The target was a DUF2922 domain-containing protein from Clostridium.

Target sequence: MEYTLAMNFLTESGLKTTLSVSGVKTSLTKDEVNALMDIVISKNIFETNSGDLVKKAGAQLTQRQVTKFDVA

Starting nanobody binder, numbered sequentially: EVQLVESGGGVVQPGGSLRLSCAASGSISNILMMAWYRQAPGKQRELVALIIGGDLIRSADSVKGRFTISRVNAKDTVYLQMNSLRPEDTALYYCYMLDLSGGRLPEYWGQGTLVTVSS

Structure prediction before any mutation:
């Protein structure tokens, strides 16, 4: 099973920006997501055209399951 | 105990290319973020490039279009492809990984691999 984490932030100019992470192998708790978003902000590791990420604006974790059929 | 092992540094002429690699030793269950930093003599350590997951990438403006970060999906290995190298790229390059396991978010740093660009 695979998870995709979408993290929504506000930039300094007030624009919403989403950072999406695919290929997450385990489910994540609210506390783990919250801590990761805090690190993204505090480490100032993203500079966007609309400024730094300054505020958390939500997150979503999506589970994807794939069933493959070997046909022919 | 996890250790990061860098390789691929060396001496190269301006305009040349190098590929750095970094692998985690030990068992890490959920490395979410990998990055390369560099520190030139007399300067502060600076971010070169980072990748979160398999597809979210950011590079410093000074290396944009010349350096490419990537990771291997099945391994805790990150690469930095460095093209069109310049003398100002001379630095000790450090690998960085952020583990998401258990909510503690431990950070790991490598010892560095030296890149020298000289004419």
């Amino acid at each position: 099973m695979e998870y995709t984490l979408a993290m929504n932030f506000l930039t300094e100019s007030g624009l919403k920006t989403t950072l999406s992470v695919s290929g997450v192998k385990t489910s994540l708790t609210k506390d783990e997501v919250n801590a990761l978003m805090d690190i993204v902000i505090s480490k100032n590791i993203f500079e966007t055209n609309s400024g730094d990420l300054v505020k958390k604006a939500g997150a979503q974790l999506t589970q994807r399951q794939v069933t493959k059929f070997d046909v022919a | 105990e996890v250790q990061l092992v860098e390789s691929g540094g060396g001496v190269v002429q301006p305009g040349g290319s190098l590929r750095l690699s970094c692998a985690a030793s030990g068992s890490i269950s959920n490395i979410l973020m990998m990055a390369w930093y560099r520190q030139a003599p007399g300067k502060q350590r600076e971010l070169v490039a980072l990748i979160i997951g398999g597809d979210l990438i950011r590079s410093a403006d000074s290396v944009k279009g010349r350096f490419t970060i990537s990771r291997v999906n099945a391994k805790d290995t990150v690469y930095l492809q460095m093209n069109s190298l310049r003398p100002e790229d001379t630095a000790l390059y450090y690998c960085y990984m952020l583990d998401l396991s258990g909510g503690r978010l431990p950070e790991y740093w490598g010892q560095g691999t030296l890149v020298t660009v000289s004419s």

All structures and outcomes described here were predicted, and none was measured.

With the starting design as the baseline, L32I in CDR1 and L100F in CDR3 left predicted affinity about the same. Isoleucine met the target's helix residue L36, as leucine had, while the larger F100 kept target L28 and also reached E32. These hydrophobic swaps seemed tolerated, but the starting sequence remained the working design.

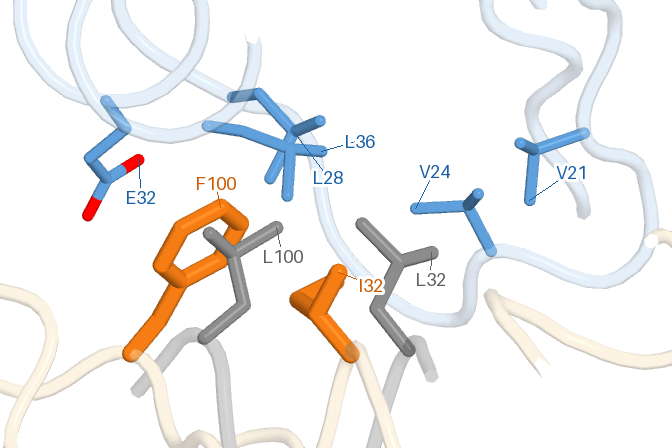
L32I and L100F near target L28, E32 and L36, with old side chains gray, new ones orange and target residues blue. In every panel, a dashed line is a polar contact in that particular model; the text goes by what most predictions agree on, which may be fewer bonds.

After N30D in CDR1 and P106I in CDR3, predicted binding was on par with that of the working design. Binder N30 had only grazed the target's loop residues K25 and T26, whereas aspartate hydrogen-bonded to T26 and the K25 backbone. Position 106 made no lasting contact either way. Binder D61 came near target E47, a repulsion that may have offset the new bonds. Neither mutation was kept.

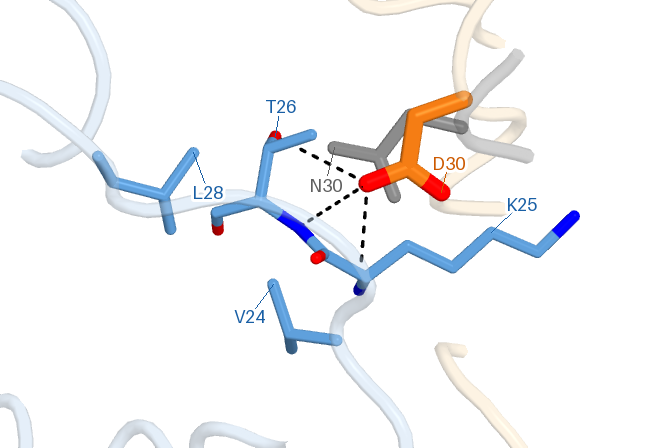
N30D beside target V24, K25 and T26.

Upon D55Q in CDR2 and L100Y, the complex was predicted to form less readily. Binder D55 had hydrogen-bonded to target S22, and L100 had rested against target L28. The variant could not be placed reliably on the target, so its contacts offered no explanation, and both mutations were dropped.

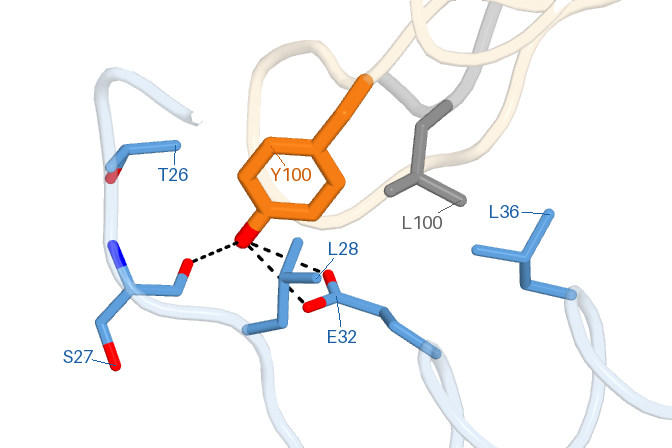
L100Y with target L28, E32 and L36.

With D55T and R58K, both in CDR2, the binder's modelled hold was essentially unchanged. Threonine kept the hydrogen bond to target S22 and also bonded to its backbone, while lysine lay against target F46 as arginine had. Each replacement apparently did much the same job as the original, and neither was adopted.

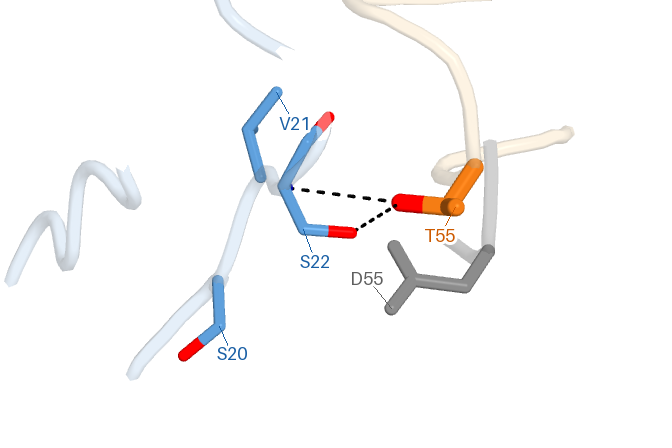
D55T alongside target S20, V21 and S22.

In the L56Y variant, the binder's predicted hold was weaker. This CDR2 leucine had contacted target F46, and with tyrosine no dependable arrangement of the complex emerged. A broad ring with a polar tip may have suited the site less well than a branched aliphatic chain, though no new contacts could confirm that. Leucine stayed.

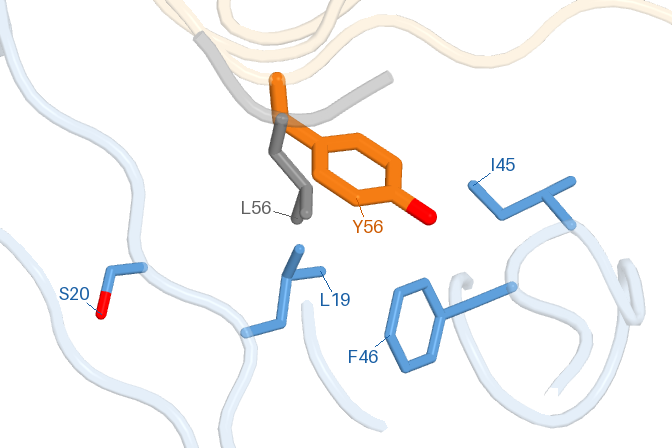
L56Y near target L19, S20, I45 and F46.

Relative to the working design, N30H and D55N kept computed affinity at baseline. Histidine leaned on target K25, and asparagine hydrogen-bonded to the backbone of target S20 and S22 while retaining the original S22 bond. An amide can both donate and accept hydrogen bonds, but the extra bonding brought no evident benefit here, and the pair was set aside.

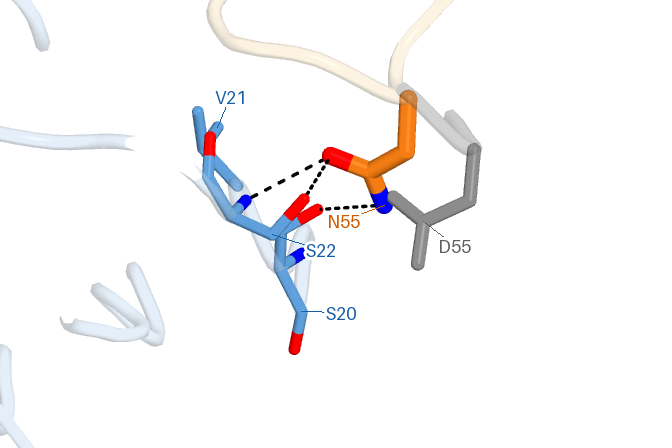
D55N next to target S20, V21 and S22.

Predicted binding after I52L and G54I, both in CDR2, was better than that of the working design. L52 touched target V21 and F46, just as isoleucine had. Binder G54 had scarcely reached target S22, whereas I54 formed a backbone-to-backbone hydrogen bond with it and lay against both S22 and G23. Binder L105 also gained target L36. Closer pairing with the target loop was a plausible cause, although neither mutation was tested alone. Both entered the working design.

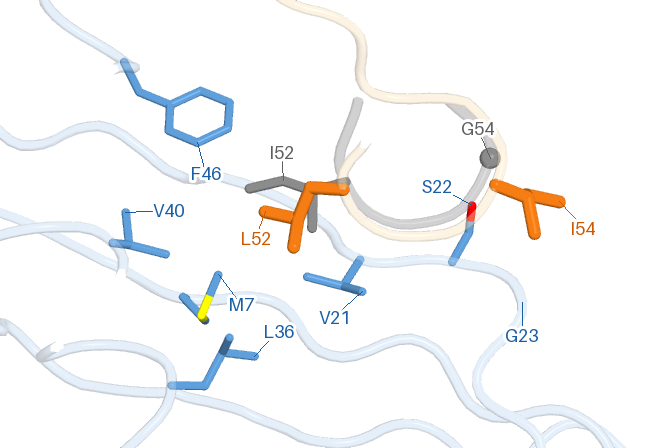
I52L and G54I among target V21, S22, G23 and F46.

Upon Y96N in CDR3, the complex was expected to form about as readily as before. Tyrosine had lain against K43 of the target helix, which the shorter asparagine hardly reached. Binder M33, Y37 and L47 engaged that lysine instead, perhaps compensating, while binder L52 lost target F46. The working design kept Y96.

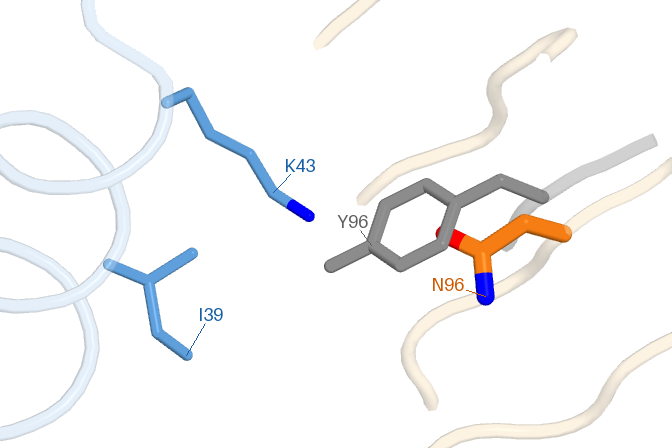
Y96N with target I39 and K43.

With N30Q, the binder's predicted hold tightened. Asparagine had simply rested against target K25; glutamine kept that contact and added hydrogen bonds to the K25 backbone and to T26. Its extra methylene probably brought the amide within better reach of the loop. Aspartate had made similar bonds without a gain, however, so charge, geometry or the other sequence differences presumably mattered too. Q30 was carried forward.

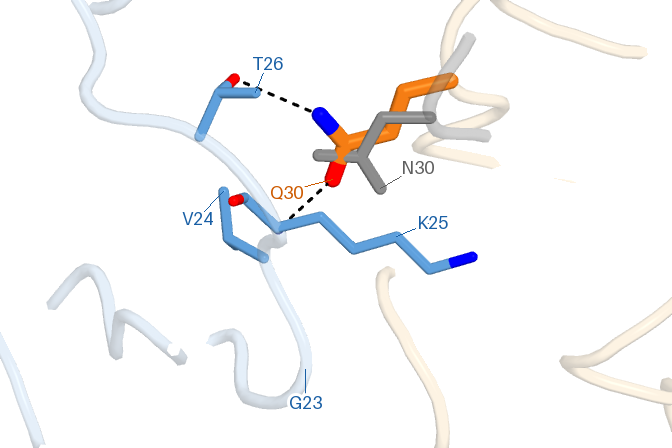
N30Q beside the target loop from G23 to T26.

In the variant combining D55N and P106I, the modelled hold was stronger. N55 traded aspartate's bond to target S22 for bonds to the backbone of S20 and S22, and the neighbouring binder L56 gained target S20 and V21. I106 had no stable partner, and CDR3 lost contacts with target L28 and E32. A closer CDR2 fit along the target strand may have helped. Yet each mutation had appeared earlier in a neutral pair, so the benefit seemed to depend on context. Both were kept.

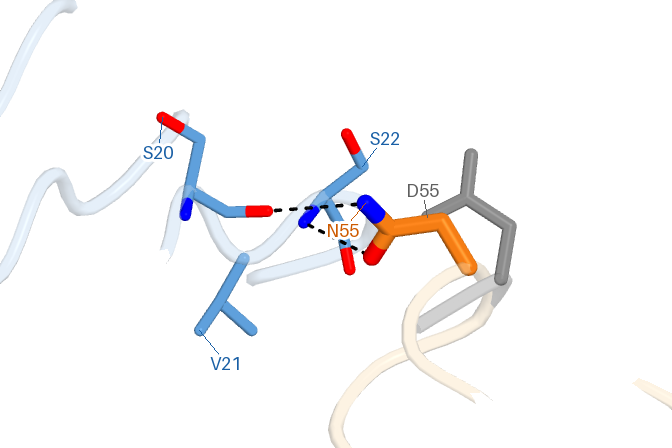
D55N with the target segment from S20 to S22.

Against this working design, L32S and L100I sharply lowered predicted affinity. Serine gave up the faint contact that binder L32 had made with target L36, and position 100 shifted from target E32 to L36. The disturbance extended into CDR2, where L50 and L52 lost target F46 and I54 lost its backbone bond to target S22. This suggested that the binder had shifted as a whole, though the responsible mutation could not be singled out. Both were discarded.

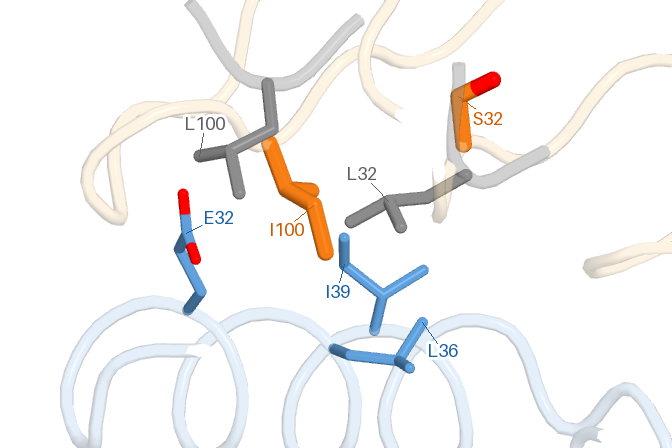
L32S and L100I near target E32, L36 and I39, with the old binder laid onto the new pose.

After L56G in CDR2 and L98F in CDR3, computed binding was far worse than that of the working design. L56 had spanned target L19, S20, V21 and F46; glycine, lacking a side chain, held none of them, and binder N55 lost its bonds to the target backbone. F98 kept target I39 and added L36. Stripping hydrophobic cover from the strand was a likely cause, but the bulkier ring at the helix could also have contributed. Neither mutation was retained.

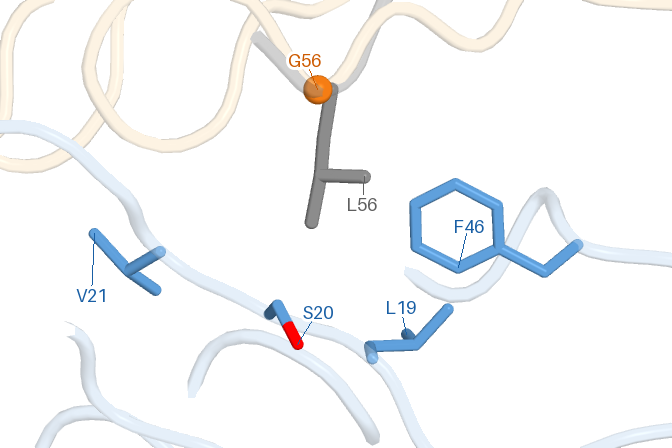
L56G with target L19, S20, V21 and F46.

Upon L52Y, the complex was predicted to form much less readily. Tyrosine still met target V21 and F46 and even reached V40, but binder L50 lost target F46, and binder L56 lost target S20 and V21. The ring was probably too large for this hydrophobic site and gained its contact at its neighbours' expense. L52 remained.

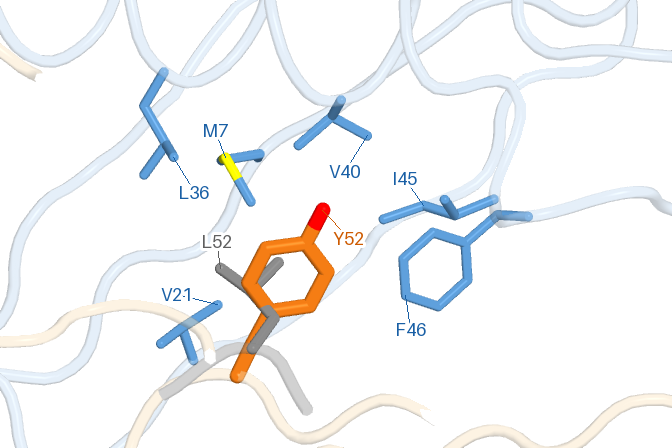
L52Y among target M7, V21, V40 and F46.

With L52G and R58L, the binder's expected hold loosened greatly. L52 had contacted target V21 and F46, and R58 had lain across target I45 and F46. No trustworthy model of the complex resulted. Emptying the space filled by L52 was a reasonable suspect, but the two effects could not be separated, and the pair was rejected.

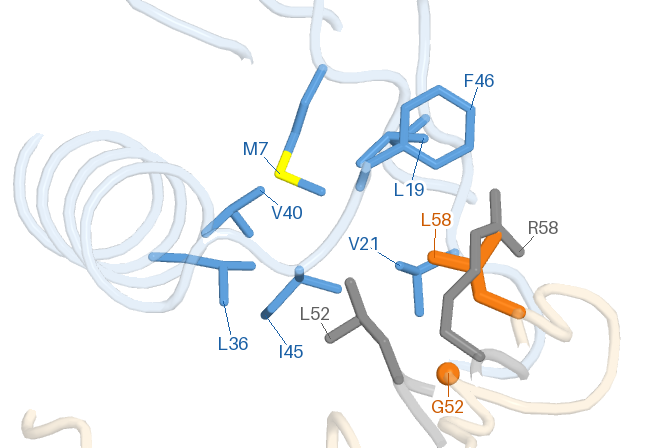
L52G and R58L near target V21, I45 and F46.

Compared with the working design, L98V and S101P in CDR3 raised predicted affinity. The smaller valine preserved contact with target I39, and proline lightly brushed target E32, where serine had made no lasting contact. CDR3 gave up some helix contacts, while binder Q30 gained a bond to the backbone of target T26 and binder L32 settled against target V24 and L28. A trimmer or stiffer CDR3 may have let CDR1 sit closer. Both mutations were carried forward.

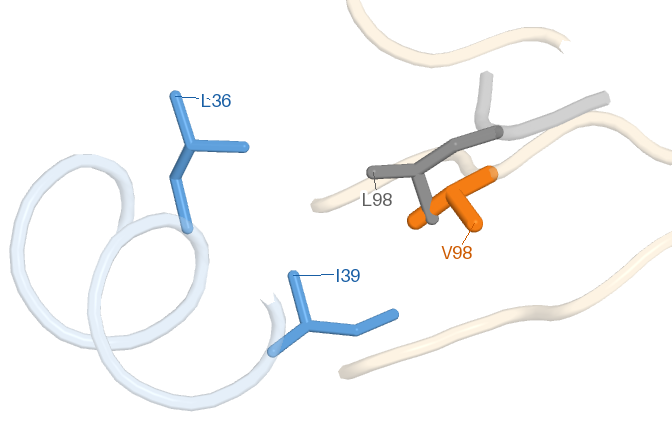
L98V beside target L36 and I39.

In the R58G variant, the binder's computed hold was about the same. Glycine lost most of arginine's contact with target I45 and F46. Elsewhere, binder L47 and L50 gained target K43, while binder L52 and L56 shed some contacts. The arginine side chain thus appeared dispensable, which pointed toward L52G as the likelier problem in the earlier pair. The working design kept R58.

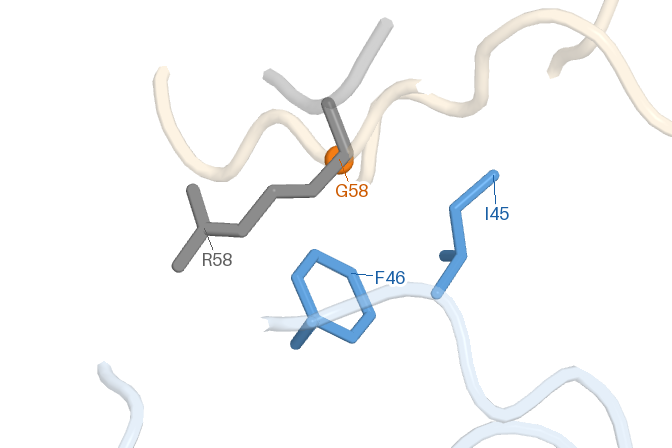
R58G next to target I45 and F46.

The best design overall carried N30Q, I52L, G54I, D55N, L98V, S101P and P106I, and was predicted to bind far better than the starting design, with a confidently modelled interface.

Final sequence: EVQLVESGGGVVQPGGSLRLSCAASGSISQILMMAWYRQAPGKQRELVALILGINLIRSADSVKGRFTISRVNAKDTVYLQMNSLRPEDTALYYCYMVDLPGGRLIEYWGQGTLVTVSS

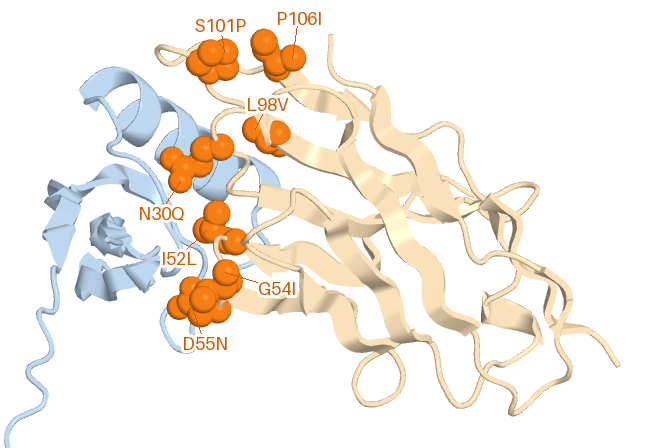
The whole final complex, with the target pale blue, the binder pale orange and side chains that differ from the start as orange spheres.

The predictions favored a binder whose CDR2 covered the hydrophobic surface around target V21, I45 and F46 with medium-sized aliphatic side chains, here leucines at 50, 52 and 56. Beside these, they favored hydrogen bonds to the target backbone at S20 and S22, supplied by binder I54 and N55, although each arrived with a partner mutation. In CDR1, glutamine at 30, bonding to target K25 and T26, gave the only gain traceable to a single mutation, and a hydrophobic residue at 32 covered target V24 and L28.

Along the target helix, the preferred CDR3 combined valine at 98 with proline at 101. Binder V98 and L105 met target I39, L100 met target A35 and L36, and E107 formed a salt bridge with target K43, though E107 was never varied. Binder positions 58 and 96 tolerated smaller side chains.

The predictions argued against tyrosine at binder position 52 or 56 and, less directly, against glycine at either one, as well as the pairs L32S with L100I and D55Q with L100Y. Added contacts alone often brought no predicted benefit: what the models favored were side chains that filled their own sites while leaving CDR2 seated against the target's strand and adjoining loop.